# Mutating a nanobody against a bacterial DUF1653 protein

The target was a bacterial DUF1653 domain-containing protein.

Target sequence: MQLGIYRHYKGREYLVIGIAKYEENLEDMVIYQALYDDYTLWARKREVFEEQVDIPEAGYSGPRFQFVRPFTPEDLVAHPQALWTAR

Starting nanobody, numbered sequentially along the chain: DVQLVESGGGSVQAGGSLRLSCAASGKSSRILLMGWFRQAPGKEREGVAAGNTVDGSIYYADSVKGRFTVSLDNAENTVYLQMNSLKPEDTALYYCAAFFLFELDDGGRLLARYWGQGTQVTVSS

Co-folded model of the target and the binder:
Amino acid sequence: MQLGIYRHYKGREYLVIGIAKYEENLEDMVIYQALYDDYTLWARKREVFEEQVDIPEAGYSGPRFQFVRPFTPEDLVAHPQALWTAR
Amino acid sequence: DVQLVESGGGSVQAGGSLRLSCAASGKSSRILLMGWFRQAPGKEREGVAAGNTVDGSIYYADSVKGRFTVSLDNAENTVYLQMNSLKPEDTALYYCAAFFLFELDDGGRLLARYWGQGTQVTVSS
């Protein structure tokens, strides 16, 4: 899995910062941060993050998250809060 | 652990120049990006400029483009900010930031960032 900017099928961008193990069952969890609003950190099973979806109500069929690019200097300048959350 | 040390701040009259530097110390062999941010009193922190240590690309915020120049010294894990044609609006606490790639024990990878304590730049009219 490449680290960097992914686009969710609803159009918003997220920074995938790494993969962590869920301690209880050792499943891979994708750790990612919203690049909007509160820059919330999220976790999701890797299997679910990487899946293909069919969302009839949105008229969409394709990857749930699509890799866009590695994190760039422009992204860093534009997103002071990326990986910069207090504590 | 990793420590970022900024230097070069100070007071200057409008139209003047200053050169900031930020050196990463410790065992920081995997810096991917280095950049500068600033925060003026009563304002939110904003990005100023950043560079990619791997491909050498540089990006500047519109407010400083043409006046500020970033340079990287990868051998010394150091980023510089040459600030020319300074304006009172450039008065702020300037922070260095660095993005690292860590390898985890299980072969996983993680992006992380570090930042310095900041260096004050004051531009008088």

All structures and binding effects described here were computed, not measured.

## 1. Y59F + L110Y

Our first mutant changed two of the binder's loops. Tyr59 in CDR2 lay against the target's Pro73, Glu74 and Val77, while Leu110 in CDR3 only grazed target Leu3, Ile17 and Gly18.

Predicted binding improved, and this mutant became the current lead. Both new residues kept the old contacts, so the structure offered no clear explanation, and neither mutation could be credited alone.

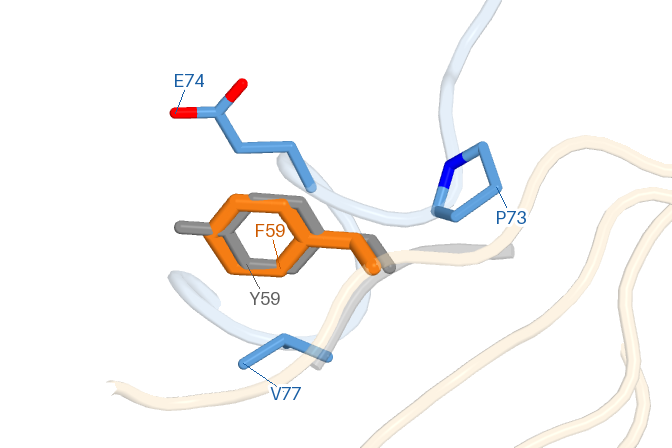
Y59F beside target Pro73, Glu74 and Val77, with the old side chain gray, the new one orange and target residues blue. Only one of the repeated predictions is pictured each time, with dashes for its possible hydrogen bonds; only those that persist from model to model count as bonds in the text.

## 2. F99Y + Y110F

Next, CDR3 gained a hydroxyl at one position and lost one at another. Phe99 rested on the target's Phe71, Leu76 and Leu83, and Tyr110 skimmed its Leu3, Ile17 and Gly18.

Predicted binding was essentially unchanged, so the current lead stayed. Tyr99 kept the same partners, and Phe110 settled along the target strand from Ile17 to Ala20. Either that closer fit was worth little, or the two mutations offset each other.

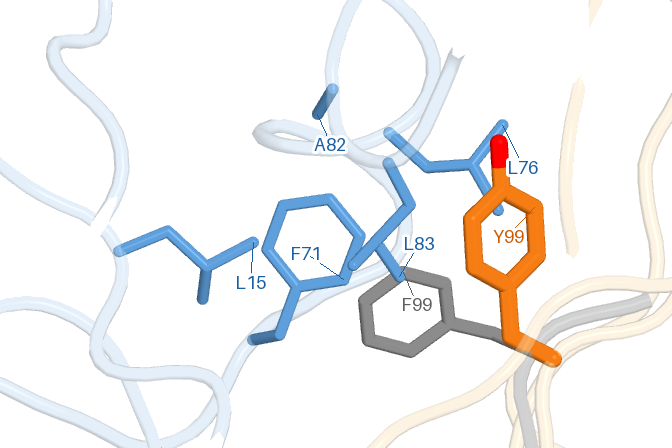
F99Y among target Leu15, Phe71, Leu76, Ala82 and Leu83.

## 3. F59Q

Here glutamine replaced the binder's Phe59, whose ring covered Pro73, Glu74 and Val77 on a target helix.

The mutant was a poorer predicted binder and was dropped. Gln59 reached the same residues, which suggested that the kind of contact mattered. A flexible, polar amide was probably a worse match for proline and valine than a broad aromatic face.

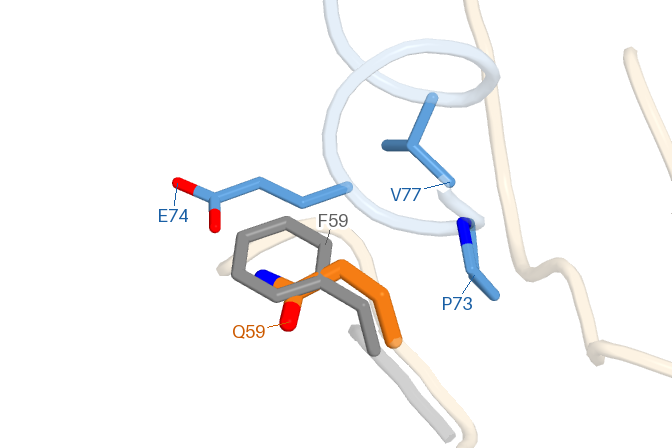
F59Q against target Pro73, Glu74 and Val77.

## 4. G108R + R113K

Back in CDR3, Gly108 had no consistent contact with the target. Arg113 hydrogen-bonded to the target backbone at His79, Pro80 and Ala82, and leaned on Ala82 and Leu83.

This pair outperformed the current lead in silico and was carried forward. Arg108 formed a hydrogen bond to the backbone of target Ile19. Lys113 retained the bonds to Pro80 and Ala82 and the contact with Leu83, and its main chain bonded to that of target Ala86. The new attachment at 108 plausibly helped, although it was not tested alone.

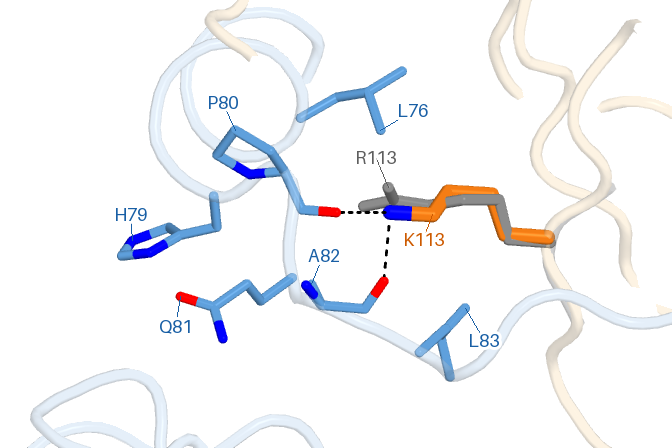
R113K beside target Leu76 and the loop from His79 to Leu83.

## 5. F99L

This mutation exchanged an aromatic ring for a smaller, branched side chain. In the current lead, the binder's Phe99 sat against target Phe71 and Leu83.

The result was a better predicted binder, which took over as the current lead. Leu99 touched only Phe71, while the binder's Arg108 gained packing against target Ile19. Leucine may have fitted this hydrophobic spot with less crowding, letting the rest of CDR3 settle.

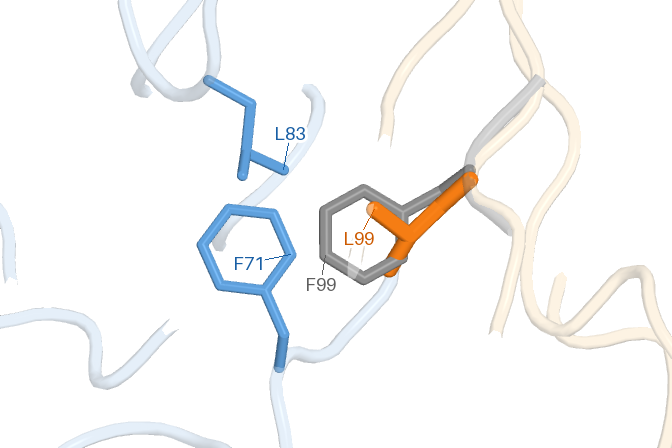
F99L next to target Phe71 and Leu83.

## 6. S57N

We then come to Ser57, a CDR2 residue that had only glancing contact with target Pro73 and was replaced by asparagine.

The mutation made no appreciable difference in silico and was not kept. Asn57 remained at the margin, apparently a tolerant place for either polar residue. A hydrogen bond appeared between binder Trp115 and target Thr85, without evident benefit.

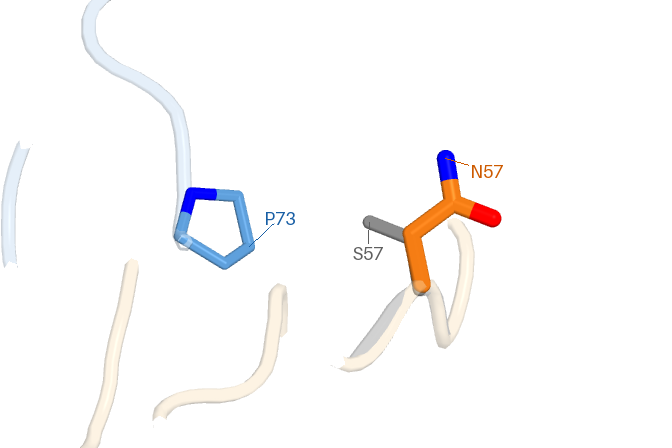
S57N near target Pro73.

## 7. N52L + F59I

Two CDR2 residues became aliphatic together. Asn52 had rested on the target's Pro73, and Phe59 on that same proline plus Glu74 and Val77.

Predicted binding was sharply reduced. The mutant could not be placed on the target with confidence, so its contacts were unknown. Changing two neighbors of Pro73 may have spoiled the fit around the helix, but their separate effects could not be told apart.

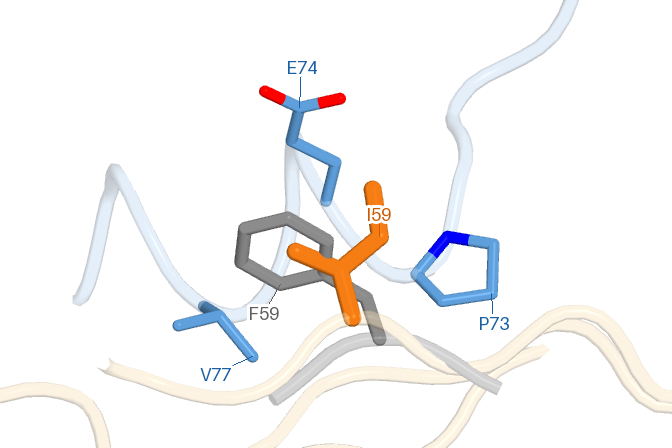
F59I with target Pro73, Glu74 and Val77, the mutant overlaid on the earlier design's pose.

## 8. S57N + Y110E

Asparagine returned at 57, now with a glutamate in CDR3. Both original residues were peripheral: Ser57 brushed target Pro73, and Tyr110 brushed target Leu3, Ile17 and Gly18.

The pair underperformed in silico, although those light contacts persisted. Because S57N alone had been neutral, Y110E was the likelier cause. A carboxylate is costly to shield from water, and this nonpolar patch presumably offered little in return.

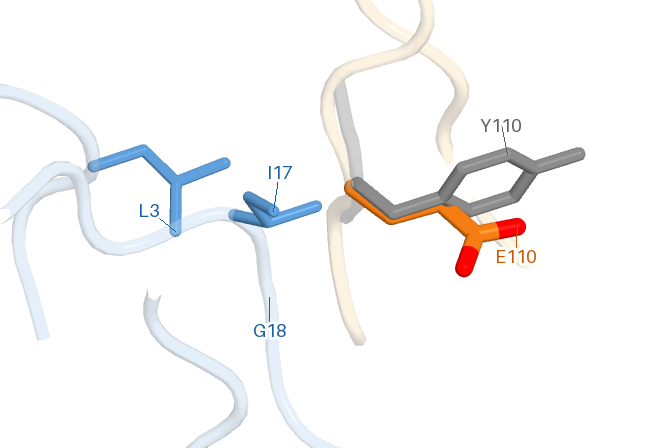
Y110E near target Leu3, Ile17 and Gly18.

## 9. L33E + L111I

Now consider two binder leucines. Leu33 in CDR1 nestled against target Phe71, Thr72, Pro73 and Leu76. Leu111 in CDR3 touched target Leu3, Ile17 and Leu83, and shared a backbone hydrogen bond with Ile17.

The mutations were predicted to impair binding severely, and no reliable arrangement of the complex emerged. Placing a charge in the largely hydrophobic surroundings of position 33 was a likely problem, though isoleucine's branching near the backbone could also have disturbed position 111.

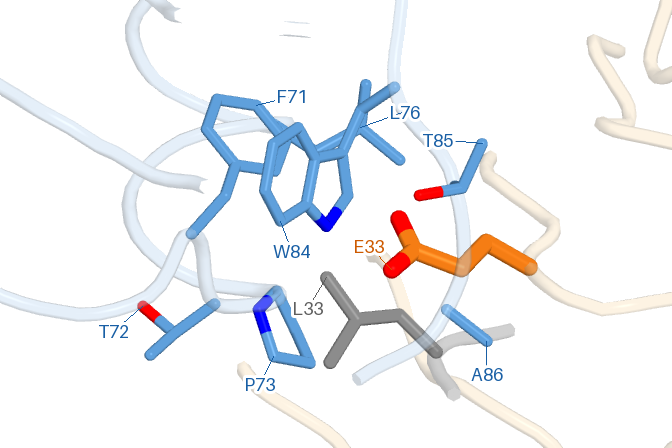
L33E with target Phe71, Thr72, Pro73, Leu76 and Trp84 to Ala86.

## 10. L33F + G51V

This mutant added bulk in two places. The binder's Leu33 contacted target Phe71, Thr72, Pro73 and Leu76, whereas Gly51 in CDR2 scarcely reached Pro73.

It was a poorer predicted binder than the current lead. Both positions kept their neighbors, but binder Ala50 lost contact with target Leu76, while binder Leu99 picked up target Leu83. The extra volume at either site may have shifted how the helix sat.

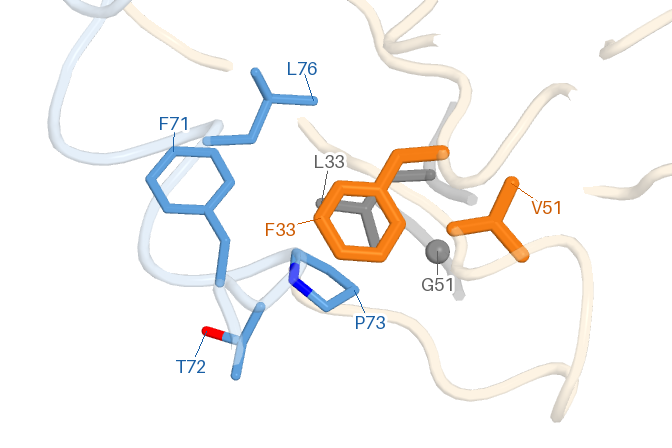
L33F + G51V around target Phe71, Thr72, Pro73 and Leu76.

## 11. G51F

The binder's Gly51, just within reach of target Pro73, was then changed on its own to phenylalanine.

Predicted binding fell. Even this large ring hardly met Pro73, so the contacts did not explain the loss. Together with the valine mutant, the result suggested that CDR2 needed glycine's small size or backbone freedom to position its neighboring residues.

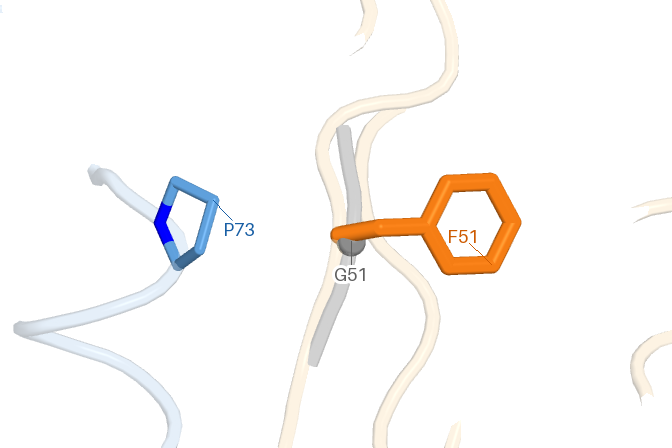
G51F near target Pro73.

## 12. R109T

Threonine next removed a positive charge from CDR3, where Arg109 lightly touched target Leu3, Ile17, Gly18 and Ile19.

The mutant roughly matched the current lead in silico and did not replace it. Thr109 made the same faint contacts, implying that neither arginine's length nor its charge contributed much here.

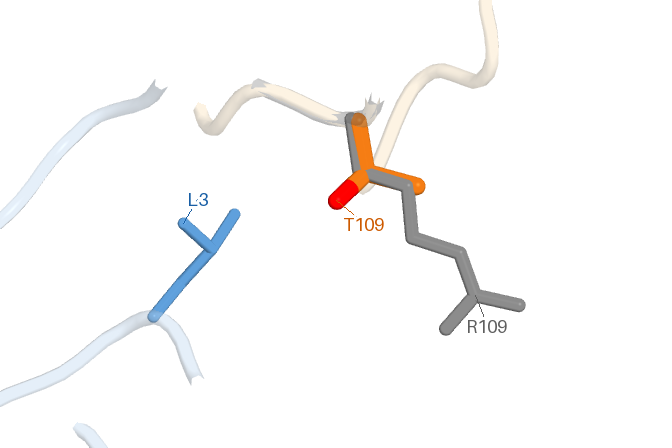
R109T near target Leu3.

## 13. L111F + K113R

Two CDR3 side chains grew larger. Leu111 lay against target Leu3, Ile17 and Leu83, with its backbone bonded to Ile17. Lys113 hydrogen-bonded to the target backbone at Pro80 and Ala82 and rested on Leu83.

Together, the mutations were predicted to impair binding. Phe111 kept the backbone bond but traded Leu83 for target Leu15. Arg113 added bonds to the target backbone at His79 and Ala86 and touched Thr85, to which binder Trp115 also bonded. Additional hydrogen bonds were thus no guarantee of improvement. The ring may have fitted poorly, or restoring arginine may have undone an earlier gain.

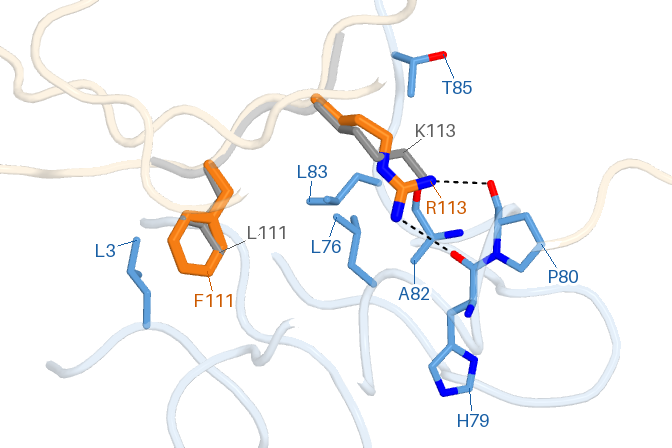
L111F + K113R with target Leu3, Leu76, His79, Pro80, Ala82, Leu83 and Thr85.

## 14. S29G + F59Y

Ser29 in CDR1, which had no lasting target contact, became glycine. Alongside it, the binder's Phe59, lying over target Pro73, Glu74 and Val77, reverted to tyrosine.

Predicted binding held steady, and the current lead was retained. Gly29 stayed out of the interface, and Tyr59 covered the same helical patch. The ring seemed to matter more than its hydroxyl.

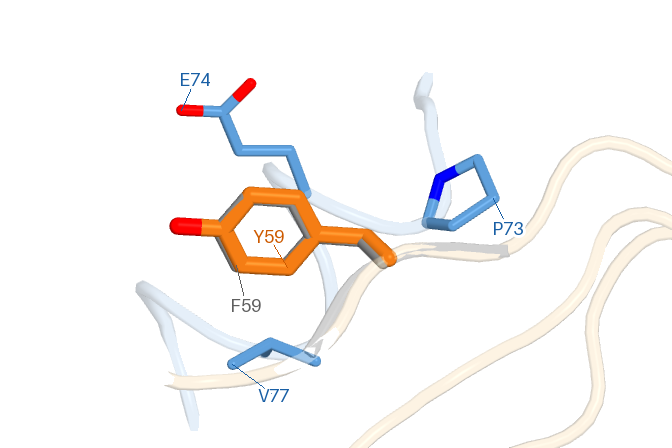
F59Y against target Pro73, Glu74 and Val77.

## 15. K113Y

An aromatic residue now replaced the binder's Lys113, which had bonded to the backbone of target Pro80 and Ala82 while lying along Leu83.

This mutant underperformed in silico. Tyr113 still touched Leu83, as binder Trp115 now did, but the hydrogen bonds were gone, and binder Arg108 lost its packing against target Ile19. The target loop's carbonyl oxygens probably favored a flexible, positively charged donor over a rigid phenol.

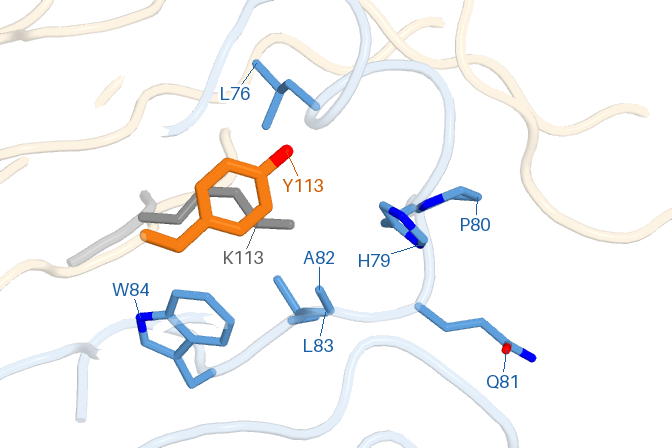
K113Y beside target Leu76 and the loop from His79 to Trp84.

## 16. F59Y + L101I

The tyrosine reversion appeared again, with a different companion. Binder Phe59 contacted target Pro73, Glu74 and Val77, and Leu101 in CDR3 just grazed target Leu3.

Predicted binding was about the same, so neither mutation was adopted. Tyr59 kept its partners, Ile101 pressed more closely on Leu3, and binder Leu99 reached target Leu83. Tyrosine again looked interchangeable with phenylalanine at 59, hinting that the first mutant's gain owed more to L110Y.

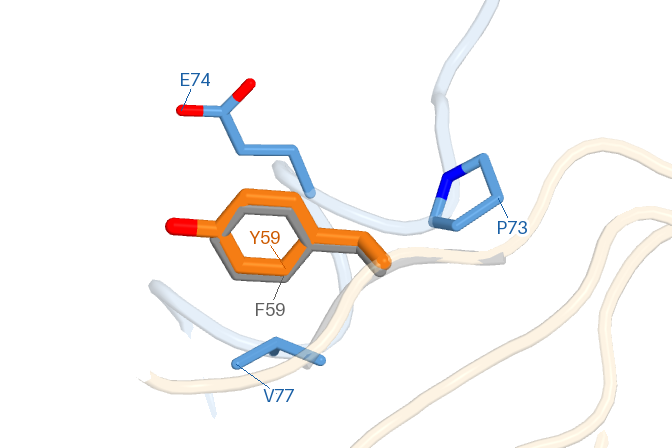
F59Y alongside target Pro73, Glu74 and Val77.

## 17. L111T

A smaller, polar threonine took the place of binder Leu111, which had bridged target Leu3, Ile17 and Leu83 and paired with the backbone of Ile17.

Predicted binding was reduced. Thr111 preserved that pairing, added a hydrogen bond to the same backbone and touched target Phe71, but gave up leucine's packing. Among other shifts, binder Lys113 lost Leu83, and binder Arg108 came close to the like-charged target Lys21. The extra bond apparently could not make up for the lost hydrophobic fit.

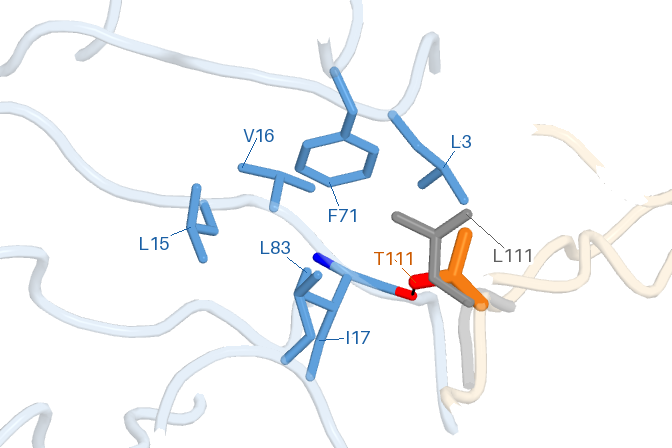
L111T among target Leu3, Leu15, Val16, Ile17, Phe71 and Leu83.

## 18. L99Y + L101V

Here one CDR3 side chain grew while another shrank. Leu99 rested on target Phe71, and Leu101 made slight contact with target Leu3.

The mutant was a far poorer predicted binder. Tyr99 touched target Phe71, Leu76 and Leu83 and bonded to the backbone of Ala82, while Val101 had no stable contact. Binder Arg108 lost the packing on target Ile19 that had arrived with F99L. A ring at 99 may again have crowded the loop, though the shorter residue at 101 could have shared the blame.

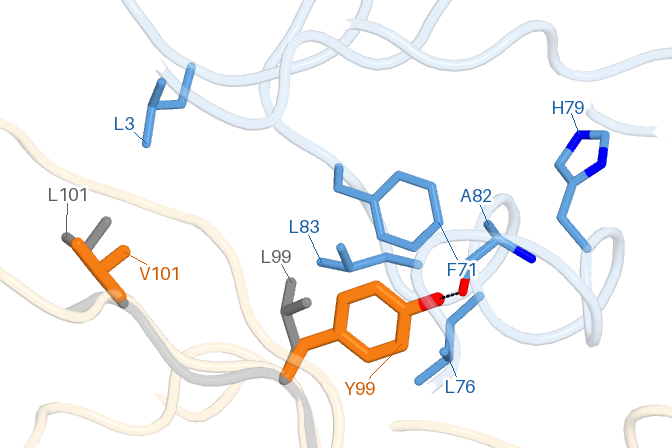
L99Y + L101V with target Leu3, Phe71, Leu76, His79, Ala82 and Leu83.

## What the predictions favored

The best design was mutant 5, carrying Y59F + F99L + G108R + L110Y + R113K. It was a far better predicted binder than the starting nanobody, and its interface was modelled with confidence.

Final sequence: DVQLVESGGGSVQAGGSLRLSCAASGKSSRILLMGWFRQAPGKEREGVAAGNTVDGSIFYADSVKGRFTVSLDNAENTVYLQMNSLKPEDTALYYCAALFLFELDDGRRYLAKYWGQGTQVTVSS

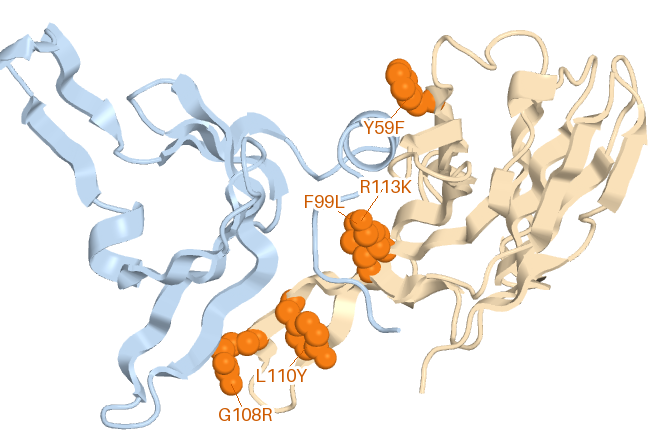
The final complex, with the target pale blue, the binder pale orange and side chains that differ from the start as orange spheres.

So what did this target want? Around its helix and adjoining loops, from Phe71 to Pro80, the predictions favored a mostly hydrophobic surface built from the binder's Leu33, Ala50, Asn52, Phe59 and framework Phe37. Position 59 did best with an aromatic ring, either phenylalanine or tyrosine, and position 51 with glycine.

In CDR3, they favored leucine at 99, against target Phe71, and at 111, where side-chain packing accompanied a backbone bond to target Ile17. Long, basic residues reached the target's main chain, Arg108 at Ile19 and Lys113 at Pro80 and Ala82, although those two mutations earned their gain as a pair.

Binder positions 29, 57 and 109 tolerated the substitutions tried. The predictions argued against bulk at 51, glutamine at 59, a ring at 99, threonine at 111 and tyrosine at 113. Paired mutations also cast doubt on glutamate at 33 or 110, phenylalanine at 33 or 111, and making both 52 and 59 aliphatic. Overall, predicted binding responded more to side chains of suitable size and chemistry than to added contacts.